The target is a DUF4911 domain-containing protein from Actinomycetota.

Target sequence: MPDRTTYEIVIRGRPSARLLRPLLDDFTFEHHDDGTTGLIGPVTDTAHLHGLLAHLASVNAEVISIAPLTDQSDHRPRSATP

Starting antibody Fv, numbered sequentially along each chain: VH: QVQLVQSGAEVKKPGSSVKVSCKASGYTSNIYAISWVRQAPGQGLEYLGIIYVYSGRTNYNEKFKGRVTITADKSTSTAYMELSSLRSEDTAVYYCARRYLPKSSPDYGMEVWGQGTMVTVSS VL: DVVMTQSPLSLPVTLGQPASISCRSSQSLLDNLDITQLYWFQQRPGQSPRRLIYKVSNRDSGVPDRFSGSGSGTDFTLKISRVEAEDVGVYYCMQAVQFPYTFGQGTKLEIK

A model of the two together, with the target as the first chain:
């Protein structure tokens, strides 16, 4: 299935969009109270994710966390209807 | 199709706290954020803060830091805003508004609003 | 904080005539991704705000095409080509380039 998966990539600080934009046109920037920045957007495949991370590394962005965001992360209530 | 349903009106005394709920229905994804905005009688709109439901991360308007706490419960699709040390100036209608995050282009949201919750602080 | 200034604050308009609302920001609303983060909301009497326009000029679903937004940098305009009775209410601009997001004072549109 050719589905995009939404990812959250959290980086330290508030990096310049000029350095990030070539790979992150589809991403939203969110500045957090703790001084980190969330980058939220679609990732089409593993190669796309690795390209984003390589770009972040090339501009010295410090990645704190990377997580896919899924609607079906609930592990426990099998009988529950959403 | 998505609706935000807020808890009912509250009458509070100065110095107390209020907690307003905002339940998202018609859409069960946790990939959204909930903003809180208030409107004093006859006045404009004032942004309080935001919670990113999937992570629990928040950002607060500095004006309200120390008095506002925003939380969310992913299992019930409900966000909460608690305002403490209430003053008469806090009398307002409190709105929640949703930002849907799985988008191909950055958009800072508030495309769906709750019905509002009147909070009256009277001595 | 970014200051958003609307004019006029009161806008009486004859049915069927155009209306124009100005919004000015204290700094550029171009964000780190070269997207201008300016939004318009309508609040009809007794109702919650409703988003009309996102990112300067994009109409939300269900918003009549008589509403249009324009502008760049620090100067923005909401236009209604032909005012209808249902357009009565208060209109707010909002910036989303710098947290906290801030609103203009509101423009109350009334039918003469």
């Amino acid at each position: 299935m050719p589905d995009r998966t939404t990812y959250e990539i959290v980086i330290r600080g508030r990096p310049s969009a000029r350095l990030l934009r070539p790979l992150l046109d589809d991403f939203t920037f969110e500045h957090h109270d703790d001084g980190t920045t969330g980058l939220i957007g679609p990732v089409t495949d593993t190669a796309h994710l690795h390209g984003l991370l390589a770009h972040l590394a090339s501009v010295n962005a410090e990645v704190i966390s990377i997580a896919p965001l899924t609607d079906q992360s609930d592990h426990r209530p099998r009988s529950a209807t959403p | 199709q998505v609706q935000l349903v807020q808890s009912g009106a509250e009458v509070k005394k100065p110095g107390s706290s209020v907690k307003v709920s905002c339940k998202a229905s018609g859409y069960t994804s946790n990939i959204y954020a909930i903003s809180w905005v208030r409107q004093a009688p006859g006045q404009g709109l004032e942004y309080l803060g935001i919670i990113y439901v999937y992570s629990g991360r928040t950002n607060y308007n500095e004006k309200f830091k120390g008095r506002v706490t925003i939380t969310a419960d992913k299992s019930t699709s409900t966000a909460y805003m608690e305002l403490s040390s209430l003053r008469s100036e806090d009398t307002a209608v409190y709105y929640c508004a949703r930002r849907y995050l799985p988008k191909s282009s950055p958009d800072y949201g508030m495309e769906v609003w709750g019905q509002g919750t009147m909070v009256t602080v009277s001595s | 904080d970014v200051v958003m200034t609307q004019s006029p604050l009161s806008l009486p308009v004859t049915l069927g005539q155009p209306a124009s609302i100005s919004c000015r920001s204290s700094q550029s609303l171009l964000d780190n991704l070269d997207i201008t983060q300016l939004y318009w909301f309508q609040q009809r009497p007794g109702q919650s705000p409703r988003r009309l326009i996102y990112k300067v000029s994009n109409r939300d679903s269900g918003v009549p095409d008589r509403f249009s937004g324009s502008g760049s940098g620090t100067d923005f305009t909401l236009k209604i080509s032909r005012v209808e009775a249902e357009d009565v209410g208060v209109y707010y601009c909002m910036q989303a380039v710098q947290f906290p997001y801030t609103f203009g004072q509101g423009t109350k549109l009334e039918i003469k």

All structures and binding outcomes here are predicted by computation; none has been measured.

The first design, heavy-chain S29H/N30L/P102R/S104N, is predicted to be deleterious. The original residues only graze the target: Ser29 at Asp71, Asn30 at Thr70 and Asp71, Pro102 at Thr6, and Ser104 at Arg4. The edited antibody cannot be placed reliably, and no single edit can be blamed. The starting Fv remains the parent sequence, the best so far and the base for further edits.

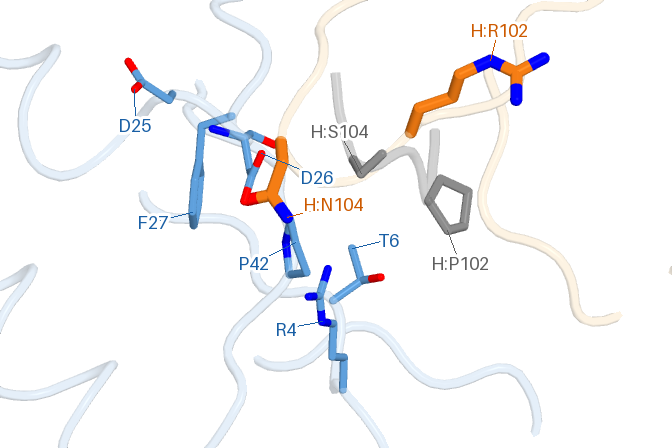
Heavy-chain S104N and P102R on the parent's pose near target Arg4, Thr6 and Asp26, with old side chains gray, new ones orange and target residues blue. In every panel, a dashed line is a polar contact in that particular model; the discussion ignores those that don't recur across predictions.

Heavy-chain I31W/S104D is predicted to be neutral. Ile31 skims target Thr6 and Asp71, whereas the larger Trp31 rests against target Thr28 in a shifted pose; Asp104 just reaches target Ala17. Heavy-chain Ser55, Arg57 and Asn59 gain hydrogen bonds, but heavy-chain Tyr54 leaves target Glu8 and heavy-chain Arg99 loses its salt bridge to target Glu30. Gains and losses plausibly cancel.

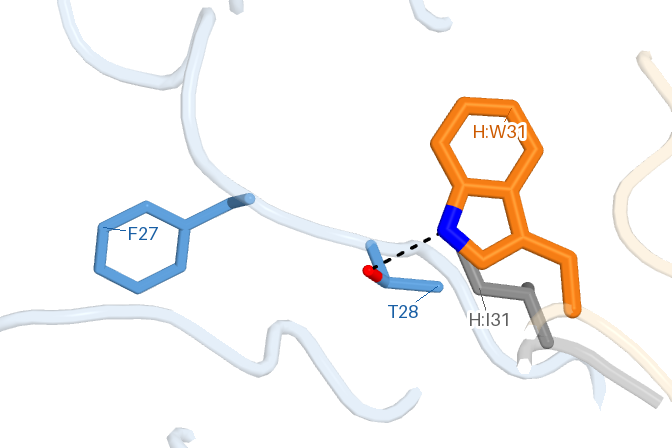
Heavy-chain I31W beside target Phe27 and Thr28, with the parent laid onto the new pose.

With heavy-chain Y108R, the modelled interaction stays about the same. Tyr108 lies against target Thr28 and hydrogen-bonds to the backbone of target Phe29, while Arg108 merely brushes target Phe29 and Glu30. The tyrosine's contacts therefore seem dispensable in this setting, but the edit is not kept.

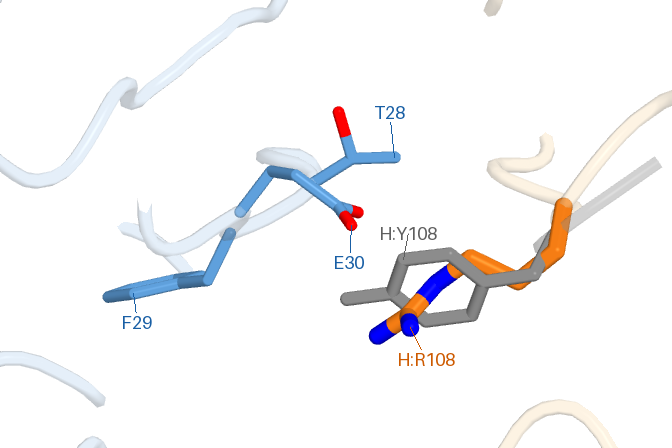
Heavy-chain Y108R with target Thr28, Phe29 and Glu30.

Light-chain D34E/Q98E is about level with the parent sequence by the score. Asp34 forms a salt bridge with target Arg21; the longer Glu34 keeps the charge but only skims target Ala17 as the pose moves. Position 98 has no lasting contact either way. New contacts, including a hydrogen bond from light-chain Asn32 to target His31, may offset the lost bridge.

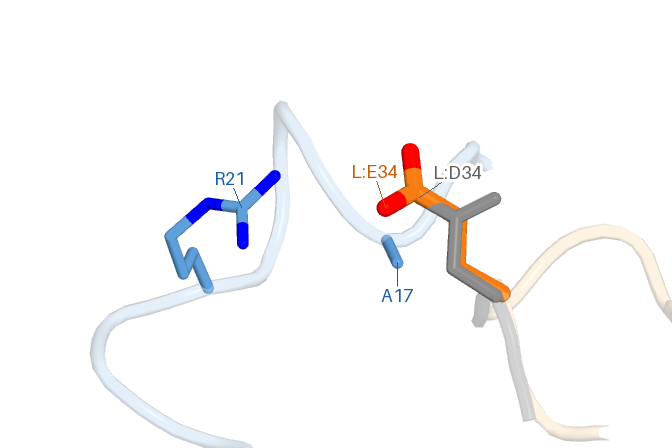
Light-chain D34E near target Ala17 and Arg21, with the parent laid onto the new pose.

Heavy-chain R57F is expected to reduce affinity. Arg57 leans on target His32, and with phenylalanine no dependable complex emerges. Target Glu8 and Asp34 lie nearby, so a flexible, positive side chain probably suits this acidic neighborhood better than a nonpolar ring.

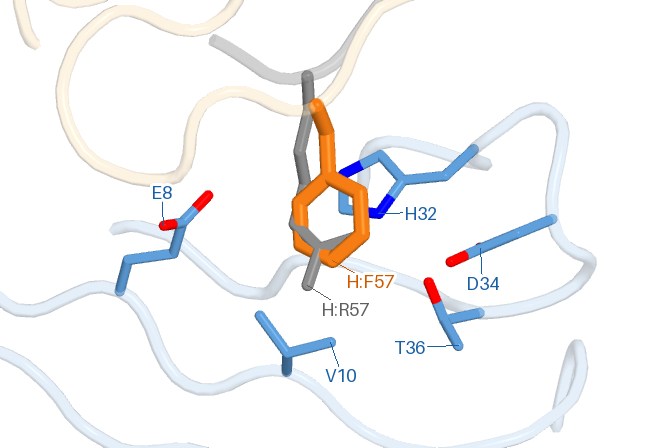
Heavy-chain R57F among target Glu8, Val10, His32, Asp34 and Thr36.

The design with heavy-chain S29T/R57L/T58R/Y108M is computed to be unfavorable. It replaces Arg57, against target His32, and Tyr108, against target Thr28, along with the peripheral Ser29 and Thr58, and the resulting pose is uncertain. Losing Arg57 is a reasonable suspect given R57F, though the edits cannot be separated.

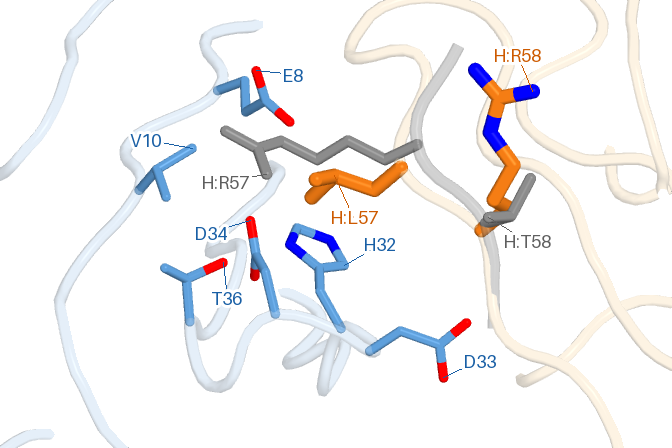
Heavy-chain R57L and T58R on the parent's pose, near target His32, Asp33 and Asp34.

With heavy-chain R57M/K103I, the modelled interaction gets weaker. In the parent sequence Arg57 meets target His32 and Lys103 faintly touches target Pro42; the new residues cannot be located with confidence. Methionine is long and flexible but uncharged, which fits a need for charge at position 57, although removing the lysine may also matter.

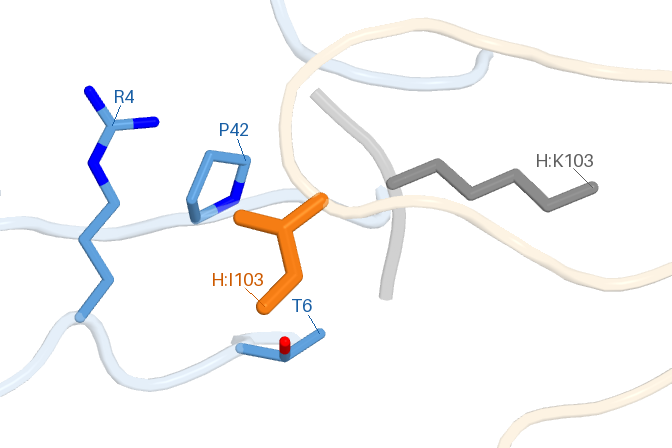
Heavy-chain K103I with target Arg4, Thr6 and Pro42.

Heavy-chain N30I is expected to leave affinity essentially unchanged. Asn30 grazes target Thr70 and Asp71, and Ile30 grazes only the latter, so little seems to depend on this side chain here. In the shifted pose the light chain gains contacts with target Pro15 and Ala17, while heavy-chain Tyr54 loses target Glu8. Asn30 stays.

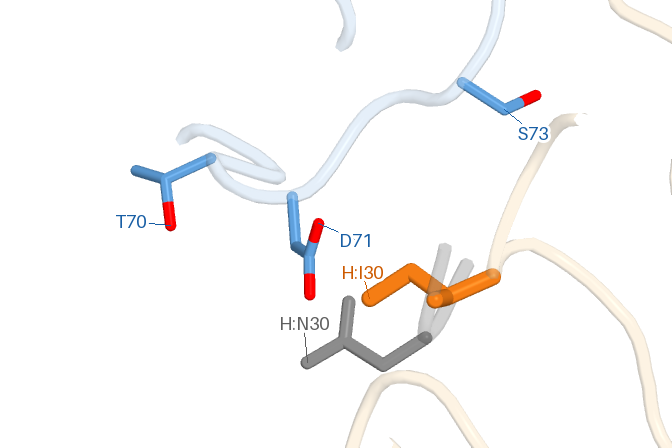
Heavy-chain N30I beside target Thr70, Asp71 and Ser73.

Pairing heavy-chain N30H with light-chain L33Q gives a design that is inferior by the score. Light-chain Leu33 sits against target Phe29, a hydrophobic pairing that polar glutamine would probably serve poorly, whereas heavy-chain Asn30 is at the margin. With no trustworthy pose and neither edit tested alone, that explanation is tentative.

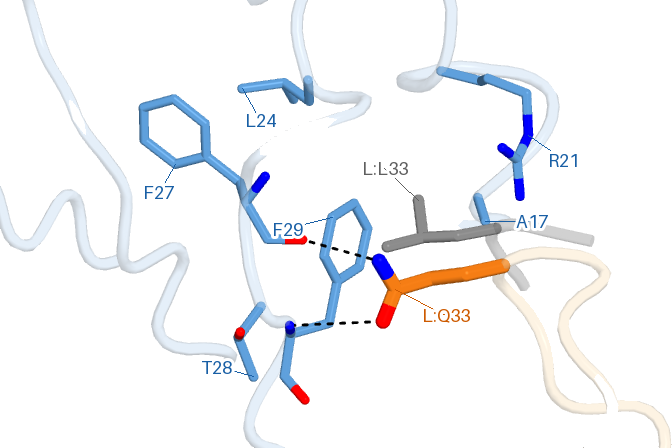
Light-chain L33Q among target Ala17, Arg21, Leu24 and Phe29.

Heavy-chain T28V is predicted to be neutral. The threonine makes no persistent target contact, so exchanging its hydroxyl for a methyl might well cost little. The variant's pose is unreliable, however, and contacts cannot confirm this.

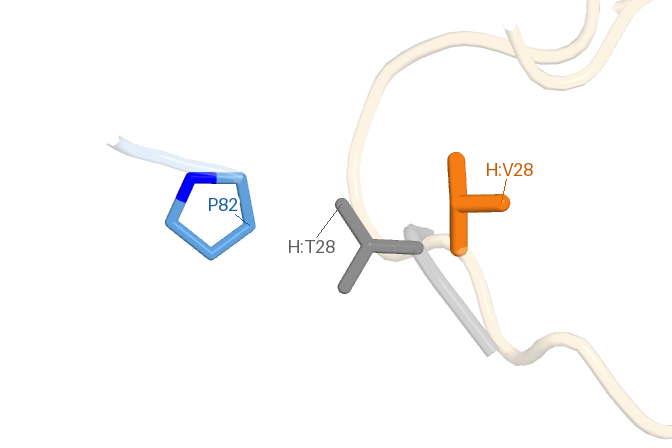
Heavy-chain T28V on the parent's pose, with target Pro82.

Heavy-chain N59Q is computed to be unfavorable. Asn59 hydrogen-bonds to the backbone of target His31 and rests on target Asp33, while the glutamine design has no well-defined placement. The amide is conserved, so the extra methylene may spoil the fit. The parent sequence is still the starting Fv.

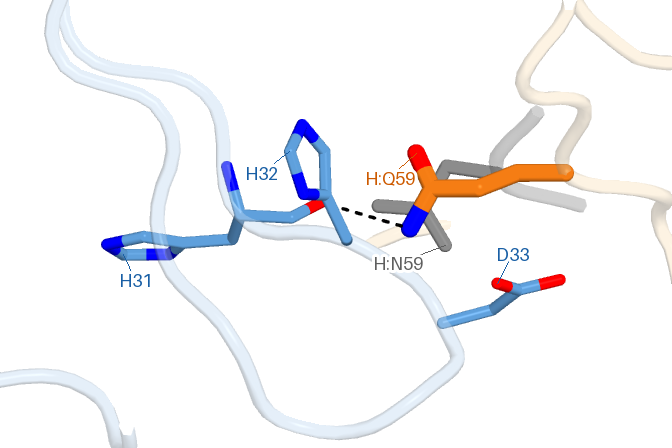
Heavy-chain N59Q with target His31, His32 and Asp33.

Heavy-chain S104G is expected to enhance affinity. Ser104, in CDR-H3, hardly reaches target Arg4, but Gly104 makes backbone-to-backbone hydrogen bonds with target Leu24 and Phe27. Glycine's small size and conformational freedom probably let the loop approach closely enough to pair main chains. This design becomes the parent sequence.

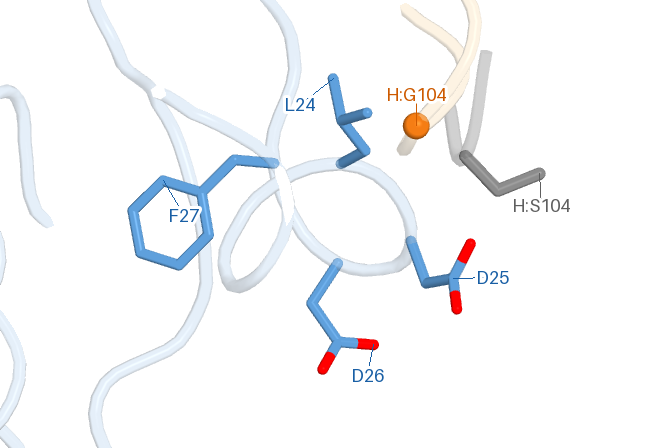
Heavy-chain S104G near target Leu24, Asp25, Asp26 and Phe27, with the earlier antibody laid onto the new pose.

When heavy-chain A33V joins light-chain N32W/D34E/F99Y, the modelled interaction gets stronger. In the parent sequence, light-chain Asn32 of CDR-L1 hydrogen-bonds to target Arg14, Pro15, Ala17 and His31. Trp32 instead spreads its broad ring across target Arg14, Pro15, Phe29, His31 and Thr37, suggesting that this patch rewards burial. Light-chain Tyr99 reaches target Asp33, where Phe99 had no stable contact, and in the shifted pose heavy-chain Asn59 hydrogen-bonds to that aspartate. Heavy-chain Val33 and light-chain Glu34 make no consistent contact. No edit is isolated, and all four are carried forward.

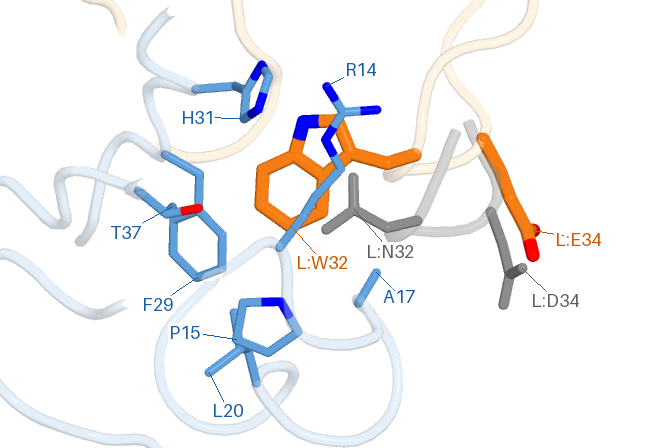
Light-chain N32W and D34E among target Arg14, Pro15, Ala17, Phe29, His31 and Thr37.

Heavy-chain Y54F/N59R is predicted to be deleterious relative to this new parent sequence. Phe54 retains the tyrosine's packing against target Ile40 and Leu69. Arg59 trades a hydrogen bond to target Asp33 for a salt bridge and also bonds to the backbone of target His31, while heavy-chain Lys103 loses contact with target Asp26. These contacts do not readily explain the result, though it fits the hint from N59Q that position 59 prefers a short side chain. Neither edit is kept.

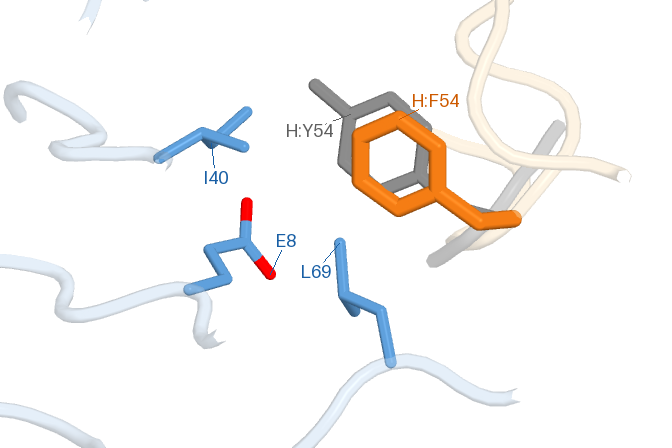
Heavy-chain Y54F with target Glu8, Ile40 and Leu69.

Heavy-chain P102L with light-chain A96R is far superior by the score. Pro102 makes a backbone hydrogen bond to target Thr28, whereas Leu102 only brushes target Thr6 and Asp71; light-chain position 96 has no sustained contact before or after. The pose shifts, and CDR-H1 engages the target's C-terminal stretch: heavy-chain Thr28 hydrogen-bonds to target Asp74 through backbone and side chain, and heavy-chain Asn30 to the backbone of target Gln72.

Hydrogen bonds from heavy-chain Tyr52 to target Glu30 and heavy-chain Gly104 to target Phe27 disappear, as does light-chain Leu33's contact with target Ala17. The predicted gain thus looks indirect, perhaps from loops rearranging once the rigid proline goes or the bulky arginine arrives. Both edits are kept.

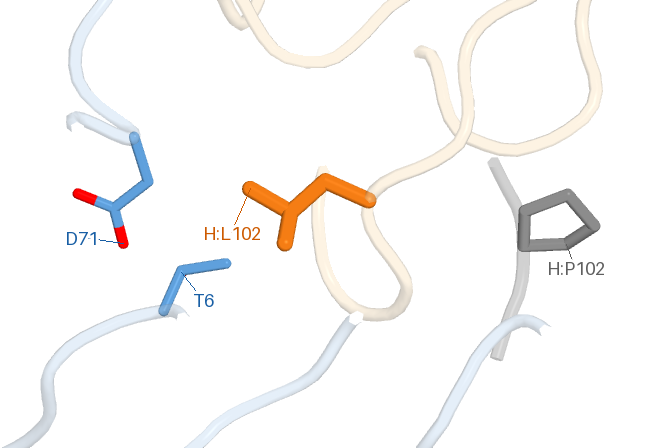
Heavy-chain P102L near target Thr6 and Asp71, with the earlier antibody laid onto the new pose.

This last design is the best overall, far superior to the start by the score, with a confidently predicted interface. It carries heavy-chain A33V/P102L/S104G and light-chain N32W/D34E/A96R/F99Y.

Final sequence: VH: QVQLVQSGAEVKKPGSSVKVSCKASGYTSNIYVISWVRQAPGQGLEYLGIIYVYSGRTNYNEKFKGRVTITADKSTSTAYMELSSLRSEDTAVYYCARRYLLKGSPDYGMEVWGQGTMVTVSS VL: DVVMTQSPLSLPVTLGQPASISCRSSQSLLDWLEITQLYWFQQRPGQSPRRLIYKVSNRDSGVPDRFSGSGSGTDFTLKISRVEAEDVGVYYCMQRVQYPYTFGQGTKLEIK

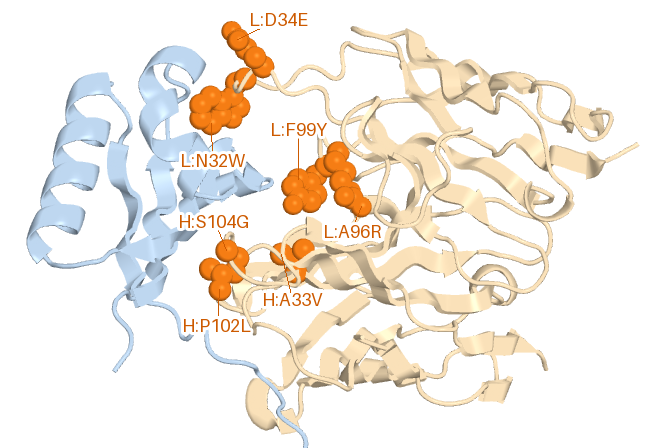
The final complex, with the target pale blue, the antibody pale orange and side chains that differ from the start as orange spheres.

The predictions favor a binder that covers the target from Thr28 to Asp34 with matching chemistry. On the heavy chain, that means positive Arg57 at target His32 and Asp34, positive Arg99 at target Glu30, a short amide at Asn59 for target Asp33, and hydrophobic Leu101 on target Thr28. On the light chain, it means a large aromatic at position 32 over target Arg14, Pro15 and His31, nonpolar Leu33 on target Phe29, and Tyr99 beside target His32 and Asp33.

Around this core, the predictions favor an aromatic at heavy-chain position 54 against target Ile40 and Leu69, and glycine at heavy-chain position 104, the only predicted gain traced to a single edit. Target Asp74 is held by polar heavy-chain Thr28, Tyr32, Ser77 and Arg98, with heavy-chain Asn30 bonding to the backbone nearby, so positions that seem indifferent in one pose can carry contacts in another. The predictions argue against hydrophobic replacements for heavy-chain Arg57, longer side chains at heavy-chain position 59 and, less certainly, a polar replacement for light-chain Leu33.